# Mutations in a minibinder against a DUF7878 domain-containing protein

A lone tryptophan, accompanied by several glutamates and aspartates and a proline-rich loop, marked the site on the target, a DUF7878 domain-containing protein from Pectobacteriaceae.

Target sequence: MEYPPGERKTNIDFNYLTIPSVNPNPQLLSEIEGRLIIKVNDEVFFDESDILLLELAKELSAWISVGSGDFIYYSMDYEEGPILSFQETEGSWRLSSVWCDEYIEKISYNSFLKQAECFISNLVSYLNNSHINHLDGLIKKI

Starting binder, 83 residues: NPPAPPDQRLPFDENVAIKARAKTLARRVEKLVKAGKLDEALDLYRSTERELGPGIRSLTPSFRENVNGVLDAVRALIEKAQQ

Here is the predicted structure of the unmutated complex.
């Protein structure tokens, strides 16, 4: 068992990517969109299309690289505030979004971290297979 | 409406702002439709078209395609809900 008893596990997945069909803008972060799905103990917490997946991956990689602190994700595509937040309060981690009325507490930090790492790796592999390469300047080494 | 000539298009930051505004407002319209508030959804959609219309012609092709697609999808959602 990798996680303390009573903590919730996350799963972070994506699909239905849209890659621009015309000459892309020089800032690829604004162009790679897709459906982002986050489950907690197999229940859907977040399931939204039109998420800037590469921007999210960049922000997650930066957070992982620092190795401490809260993850608070503001997307350039959405004005409402952080669409995804992973924050610690008194040793307990919670997952929240401005689009969700309720947050989920007692999230396993290691589960979220591993899923974030898997998400980044899977996205980079997908983009490489779609002939979008040279992401080193955007994605921090983790 | 035809796209603006290349030398009259908006800076990248303004393209990003228009896209963000369109996506944020489209999401609000969709939420209103799902809540059964069709009059409010239609009002917000029309207000969104008025606000963004002048700038859409000046977007780069990639951003224009995206923004038009977002607005078209929301219009279709409202029209379907009115049936």
């Amino acid at each position: 068992m990798e996680y303390p008893p009573g903590e919730r596990k996350t799963n972070i997945d994506f699909n239905y990517l849209t890659i621009p069909s015309v000459n892309p803008n020089p800032q690829l972060l604004s162009e790679i969109e897709g459906r982002l799905i986050i489950k907690v103990n197999d229940e859907v917490f977040f399931d939204e299309s039109d998420i800037l997946l590469l921007e999210l991956a960049k922000e997650l990689s930066a957070w992982i690289s620092v190795g401490s602190g809260d993850f608070i994700y503001y997307s350039m595509d959405y004005e409402e505030g952080p669409i995804l937040s992973f924050q610690e309060t008194e040793g307990s981690w919670r997952l929240s979004s401005v689009w969700c009325d309720e947050y989920i507490e007692k999230i396993s930090y290691n589960s979220f971290l591993k899923q974030a790492e898997c998400f980044i790796s899977n996205l980079v592999s997908y983009l490489n297979n779609s002939h979008i390469n040279h992401l080193d300047g955007l994605i921090k080494k983790i | 409406n035809p796209p603006a000539p290349p030398d009259q298009r908006l800076p990248f930051d303004e393209n990003v702002a228009i896209k963000a505004r369109a996506k944020t407002l489209a999401r609000r319209v969709e939420k209103l439709v799902k809540a059964g508030k069709l009059d409010e959804a239609l009002d917000l959609y029309r207000s969104t078209e008025r606000e963004l219309g002048p700038g859409i012609r000046s977007l780069t092709p990639s951003f224009r395609e995206n923004v038009n697609g977002v607005l078209d999808a929301v219009r279709a959602l409202i029209e379907k809900a009115q049936q």

All structures and binding outcomes described here were computed, not measured. The binder faced the target with helices 1 and 3. Each trial mutated the best design so far and was compared with it, and mutations were carried forward only where stated.

## 1. Pro61Trp

Binder Pro61, in helix 3, only grazed target Val22. Tryptophan was predicted to be about neutral. The larger ring found no lasting contact, which suggested that this position lay outside the working interface.

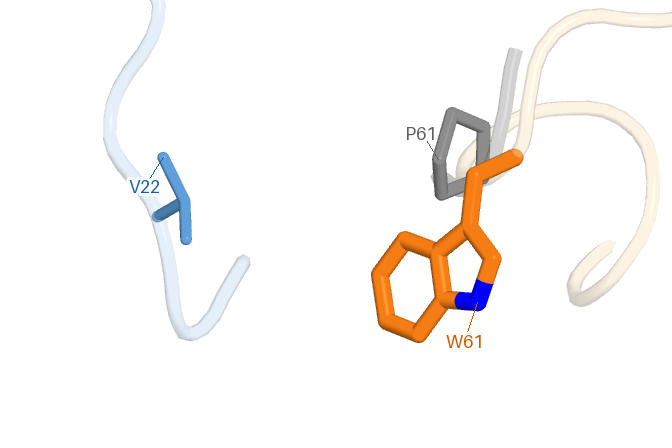
Binder Pro61Trp near target Val22, with the old side chain gray, the new one orange and target residues blue. Throughout, dashed lines are the polar contacts of just the one model drawn; the description keeps to bonds found in a majority of the models.

## 2. Thr24Val

In helix 1, binder Thr24 hydrogen-bonded to the backbone of target Glu79 and rested against Glu79 and Glu80. Predicted binding was weaker with valine. Similar in shape but lacking the hydroxyl, it kept no stable contact, and binder Arg21 lost its salt bridge to target Glu79. New packing by binder Phe12, Ala20 and Lys23 apparently could not replace these polar interactions.

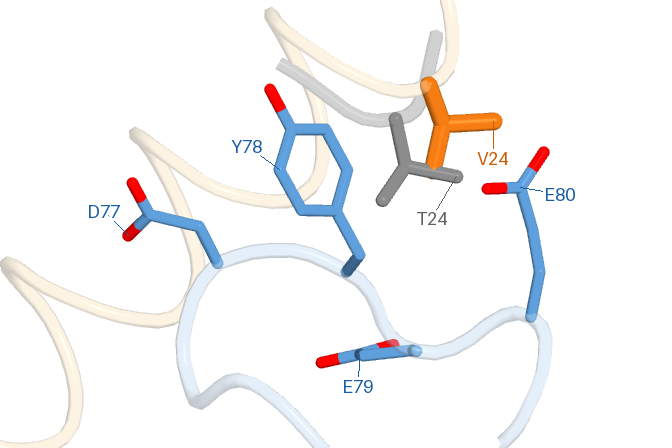
Binder Thr24Val with target Asp77, Tyr78, Glu79 and Glu80.

## 3. Arg21Glu

Binder Arg21, also in helix 1, formed a salt bridge with target Glu79. The charge reversal came out behind in the prediction. The complex could not be modelled confidently, but repulsion between the new glutamate and the acidic target loop was a plausible cause.

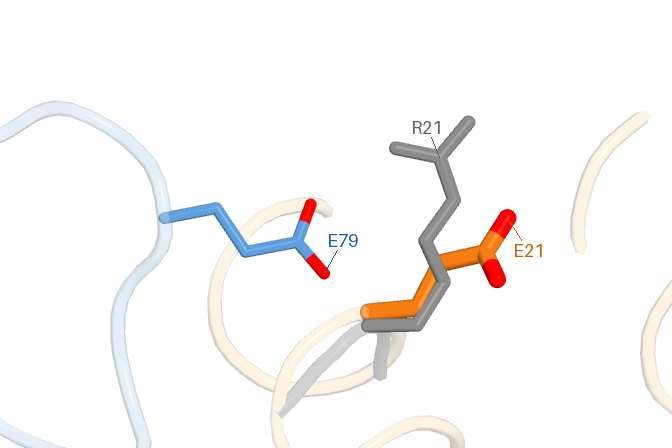
Binder Arg21Glu with target Glu79.

## 4. Lys19Ser + Lys23Val + Thr24Lys

Binder Lys19 and Lys23 each paired with target Glu33 and Asp77, while Lys19 and Thr24 hydrogen-bonded to the target backbone at Ser30 and Glu79, respectively. The combination was computed to be highly unfavorable. No reliable binding geometry emerged. Removing the lysines from their acidic partners probably contributed, although the individual effects could not be separated.

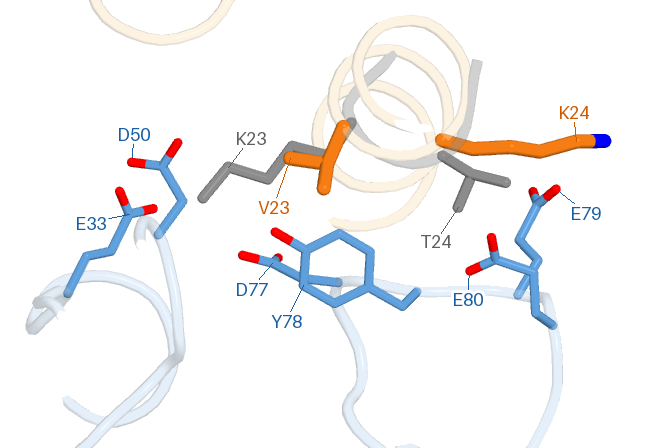
Binder Lys23Val and Thr24Lys, overlaid on the earlier design's pose, with target Glu33, Asp50 and Asp77 to Glu80.

## 5. Phe12Asn + Arg21Phe + Asn66Tyr

Binder Phe12 lay against target Gln27, binder Arg21 paired with target Glu79, and binder Asn66 hydrogen-bonded to target Glu33. Together, the mutations were expected to hurt considerably. The binder's placement became uncertain. Lost packing, lost charge or the bulk of tyrosine could each have played a part.

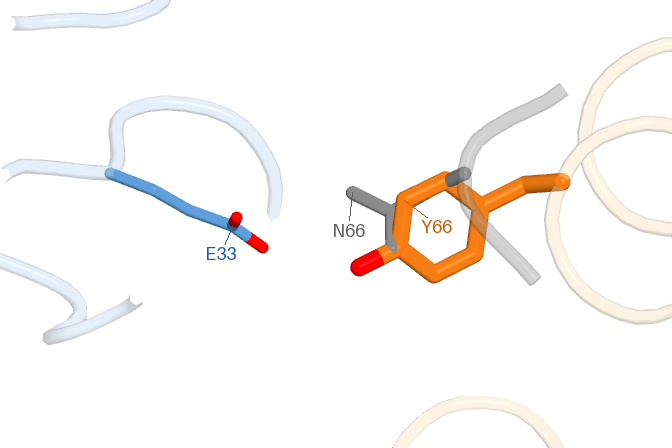
Binder Asn66Tyr with target Glu33.

## 6. Arg28Pro

Binder Arg28 made only marginal contact with target Glu80. With proline, predicted binding was much weaker. No dependable model of the complex resulted. Proline lacks the amide hydrogen needed for helical hydrogen bonding, so distortion of helix 1 seemed a likelier cause than loss of so slight a contact.

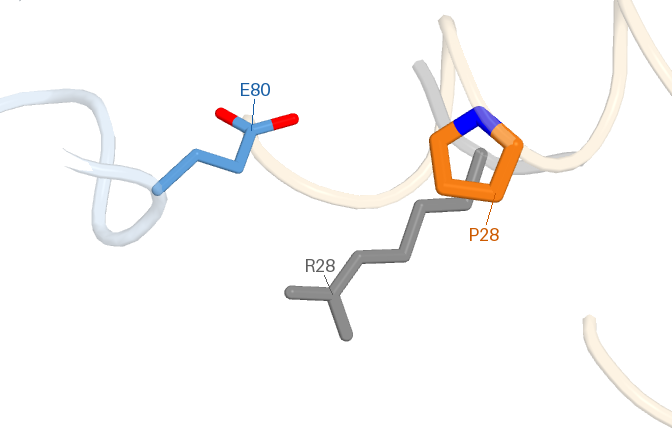
Binder Arg28Pro, overlaid on the earlier design's pose, with target Glu80.

## 7. Thr24Asn + Arg27Asn + Glu65Gln

Binder Thr24 held the target backbone at Glu79, and binder Arg27 paired with target Glu48 while leaning on Trp99, the site's tryptophan. Binder Glu65 merely brushed target Ser21 and Val22. This variant came out far behind in the prediction. Its position on the target was unresolved. The helix 1 mutations put more contacts at risk, but this trial isolated none of the three.

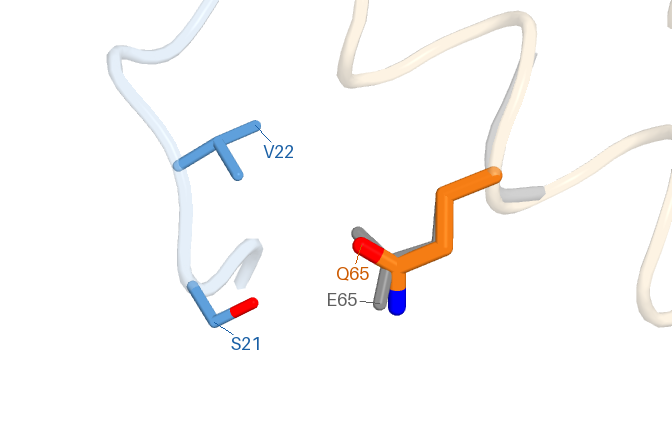
Binder Glu65Gln, overlaid on the earlier design's pose, with target Ser21 and Val22.

## 8. Asn66Arg

From helix 3, binder Asn66 made a hydrogen bond to target Glu33. Arginine was predicted to be strongly beneficial, and the variant became the best design so far. Arg66 lay against target Glu33 and formed salt bridges with it and Asp50. The longer, positively charged side chain probably suited a group of carboxylates that neutral asparagine could only partly reach.

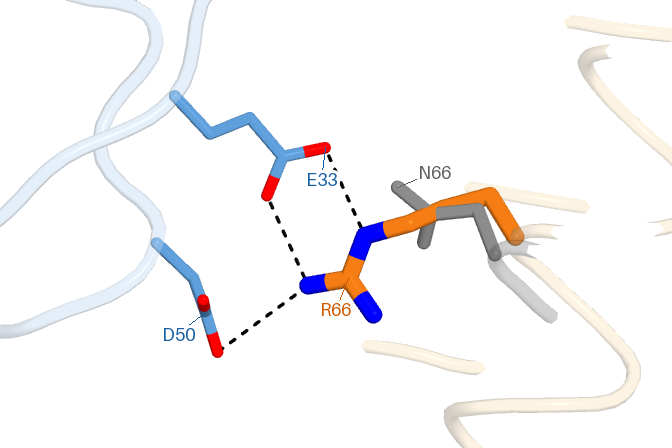
Binder Asn66Arg with target Glu33 and Asp50.

## 9. Arg27Lys

In the updated design, binder Arg27 formed salt bridges with target Glu48 and Glu80 and packed against Tyr78 and Trp99. Lysine came out ahead in the prediction and was kept. It gave up Glu80, retained the other partners and added a hydrogen bond to the backbone of target Ser49. Its compact amine may have fitted better here, even though binder Glu30 now sat near the like charge of target Glu48.

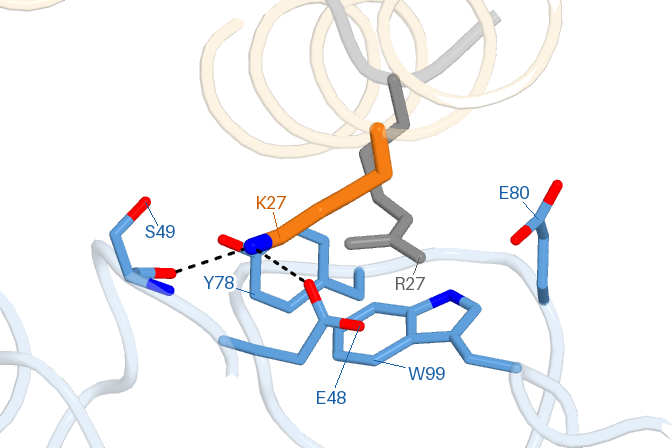
Binder Arg27Lys with target Glu48, Ser49, Tyr78, Glu80 and Trp99.

## 10. Lys19Met

Binder Lys19 bridged target Glu33 and Asp77 and hydrogen-bonded to the Ser30 backbone. Methionine was computed to be very unfavorable. It scarcely reached Asp77. Binder Arg66 shifted from target Asp50 to Ser30 and Asp77, and binder Lys23 lost a hydrogen bond to the Asp50 backbone. Since methionine is nearly as long as lysine, the charged amine was probably what mattered.

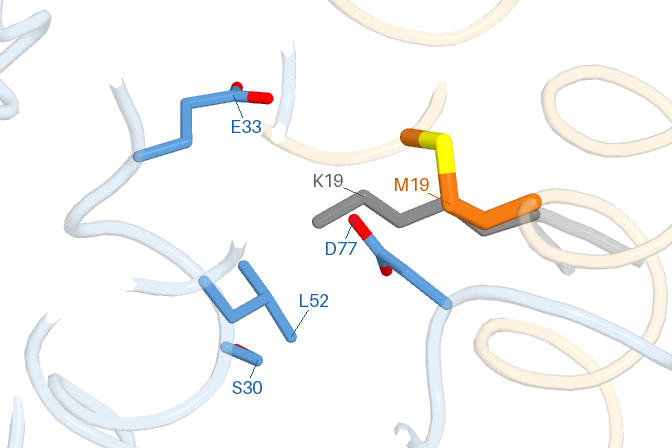
Binder Lys19Met with target Ser30, Glu33, Leu52 and Asp77.

## 11. Thr24Asn

Binder Thr24, bonded to the backbone of target Glu79 and nestled against Glu79 and Glu80, was this time changed to asparagine alone. The mutation was predicted to be strongly deleterious. Asn24 hydrogen-bonded to the target backbone at Asp77 and Glu79 and packed against Tyr78. However, binder Arg21 lost its hold on target Glu79, and binder Lys27 its bond to target Ser49. Taken with the valine result, this suggested that both the hydroxyl and the shape of threonine supported neighboring contacts.

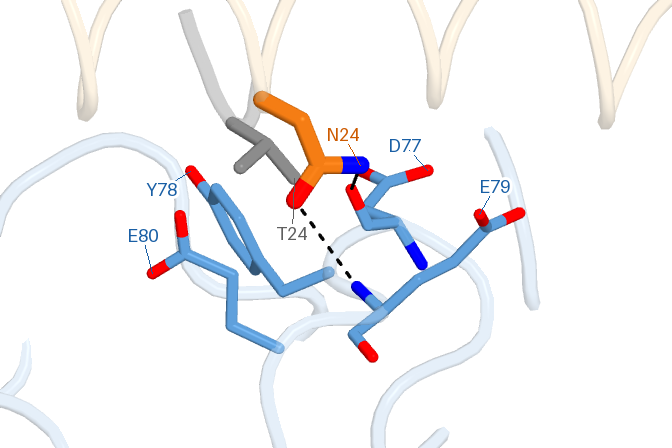
Binder Thr24Asn with target Asp77, Tyr78, Glu79 and Glu80.

## 12. Ala20Arg

Binder Ala20, in helix 1, sat against target Asp77. Predicted binding was essentially unchanged with arginine. The new side chain spread along target Met76 to Glu79, and binder Arg28 gained a salt bridge to target Glu79. The contacts did not explain the lack of benefit, though the cost of ordering a flexible side chain may have offset them.

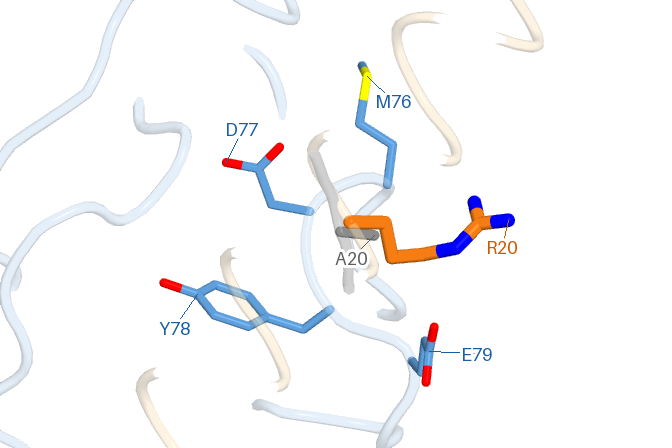
Binder Ala20Arg with target Met76, Asp77, Tyr78 and Glu79.

## 13. Ser62Arg

Binder Ser62, in helix 3, hydrogen-bonded to target Glu31. Arginine came out roughly level in the prediction and was not adopted in this trial. It formed a salt bridge with Glu31, lay against target Pro24 and Pro26, and bonded to the target backbone at Ser21, Asn23 and Pro24. These polar contacts may have done little more than replace interactions with water.

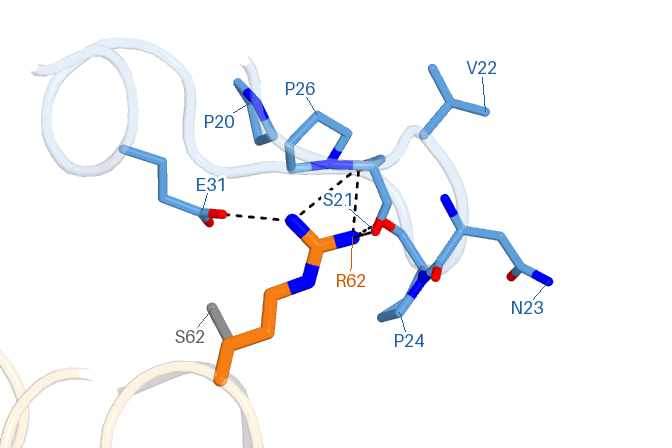
Binder Ser62Arg with target Pro20 to Pro24, Pro26 and Glu31.

## 14. Lys31Arg + Ser62Arg + Asp72Ala

Binder Lys31 lightly touched target Trp99, binder Ser62 bonded to target Glu31, and binder Asp72 had no persistent target contact. The combination was computed to be favorable, and all three mutations were carried forward. Arg62 engaged target Ser21, Pro24, Pro26 and Glu31, whereas binder Arg31 still only grazed Trp99 and Ala72 stayed off the interface.

Because Ser62Arg alone had been neutral, the gain seemed to require at least one of the other mutations, but direct contacts did not account for it. Removing a negative charge may have improved long-range attraction to the acidic site.

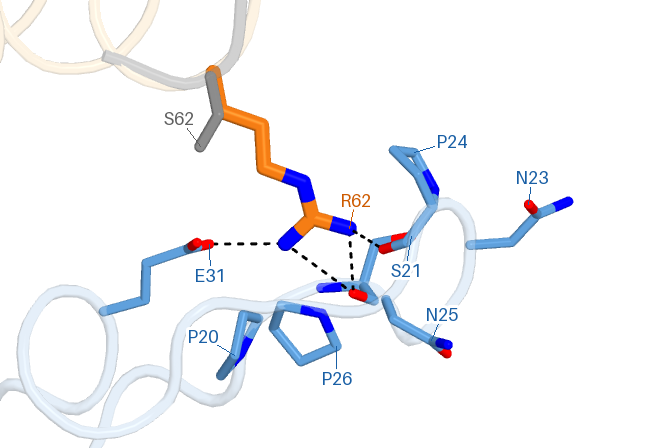
Binder Ser62Arg with target Pro20, Ser21, Asn23 to Pro26 and Glu31.

## 15. Arg31Ile

Binder Arg31, late in helix 1, had only a glancing contact with target Trp99. Isoleucine was expected to hurt. It made no lasting contact, binder Ala20 and Lys27 lost their packing against target Tyr78, and Lys27 lost its bond to target Ser49. Loss of positive charge, or a branched side chain less suited to a helix, may have altered how helix 1 sat.

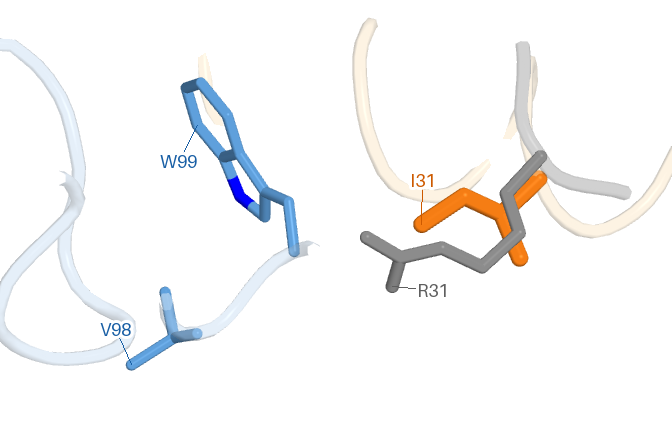
Binder Arg31Ile with target Val98 and Trp99.

## 16. Arg31Pro

The same binder arginine, at the edge of target Trp99, was next replaced by proline. Predicted binding was far weaker. Pro31 held no target contact, binder Ala20 and Lys27 again parted from target Tyr78 and Ser49, respectively, and binder Glu30 no longer lay near target Glu48. Like isoleucine, proline removed the charge, and its greater disruption of the helix probably explained the larger penalty.

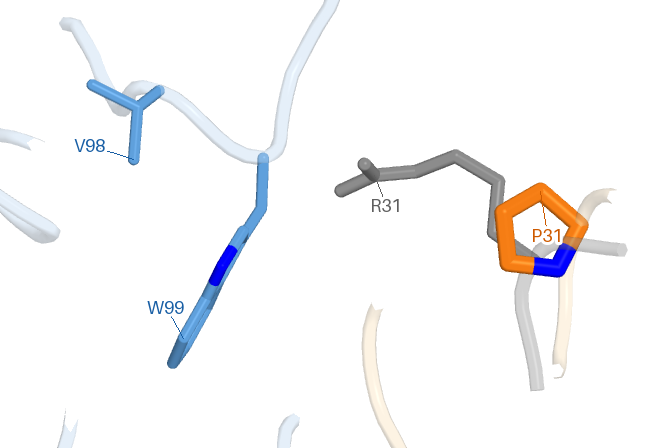
Binder Arg31Pro with target Val98 and Trp99.

## Final design and target preferences

The best design overall came from trial 14 and carried Arg27Lys + Lys31Arg + Ser62Arg + Asn66Arg + Asp72Ala. Its predicted binding was much stronger than that of the starting binder, and its interface was modelled with confidence.

Final sequence: NPPAPPDQRLPFDENVAIKARAKTLAKRVERLVKAGKLDEALDLYRSTERELGPGIRSLTPRFRERVNGVLAAVRALIEKAQQ

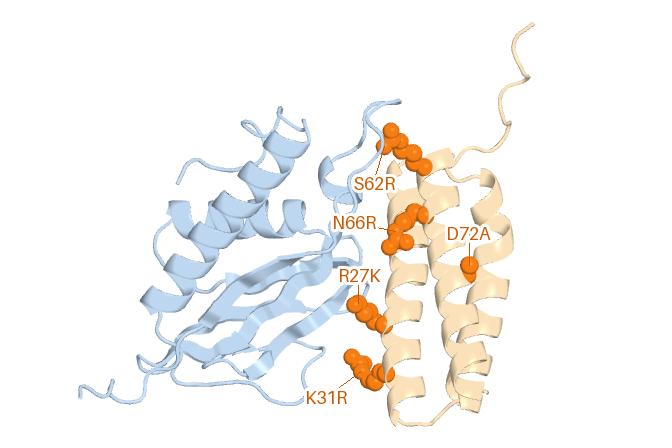
The final complex, with the target pale blue, the binder pale orange and side chains that differ from the start as orange spheres.

The predictions favored a binder that met the target's carboxylates with well-placed positive charges. On helix 1, these were Lys19 and Lys23 facing target Glu33 and Asp77, Arg21 facing target Glu79, and lysine in preference to arginine at position 27, beside target Glu48 and Trp99. On helix 3, Arg66 reached target Glu33 and Asp50 and gave the largest predicted gain. Binder position 24 favored threonine, small and able to bond to the target backbone. Binder Phe12, Val16 and Ala20 supplied nonpolar packing against target Gln27, Met76 and Asp77 with Tyr78, respectively, while Arg31, Arg62 and Ala72 were favored as a set.

The predictions disfavored neutralizing or reversing the positive charges tested on helix 1, putting proline into that helix, and replacing Thr24 even with a similar residue. Larger side chains at binder positions 20, 61 or 62 brought no predicted benefit on their own, even when they added contacts.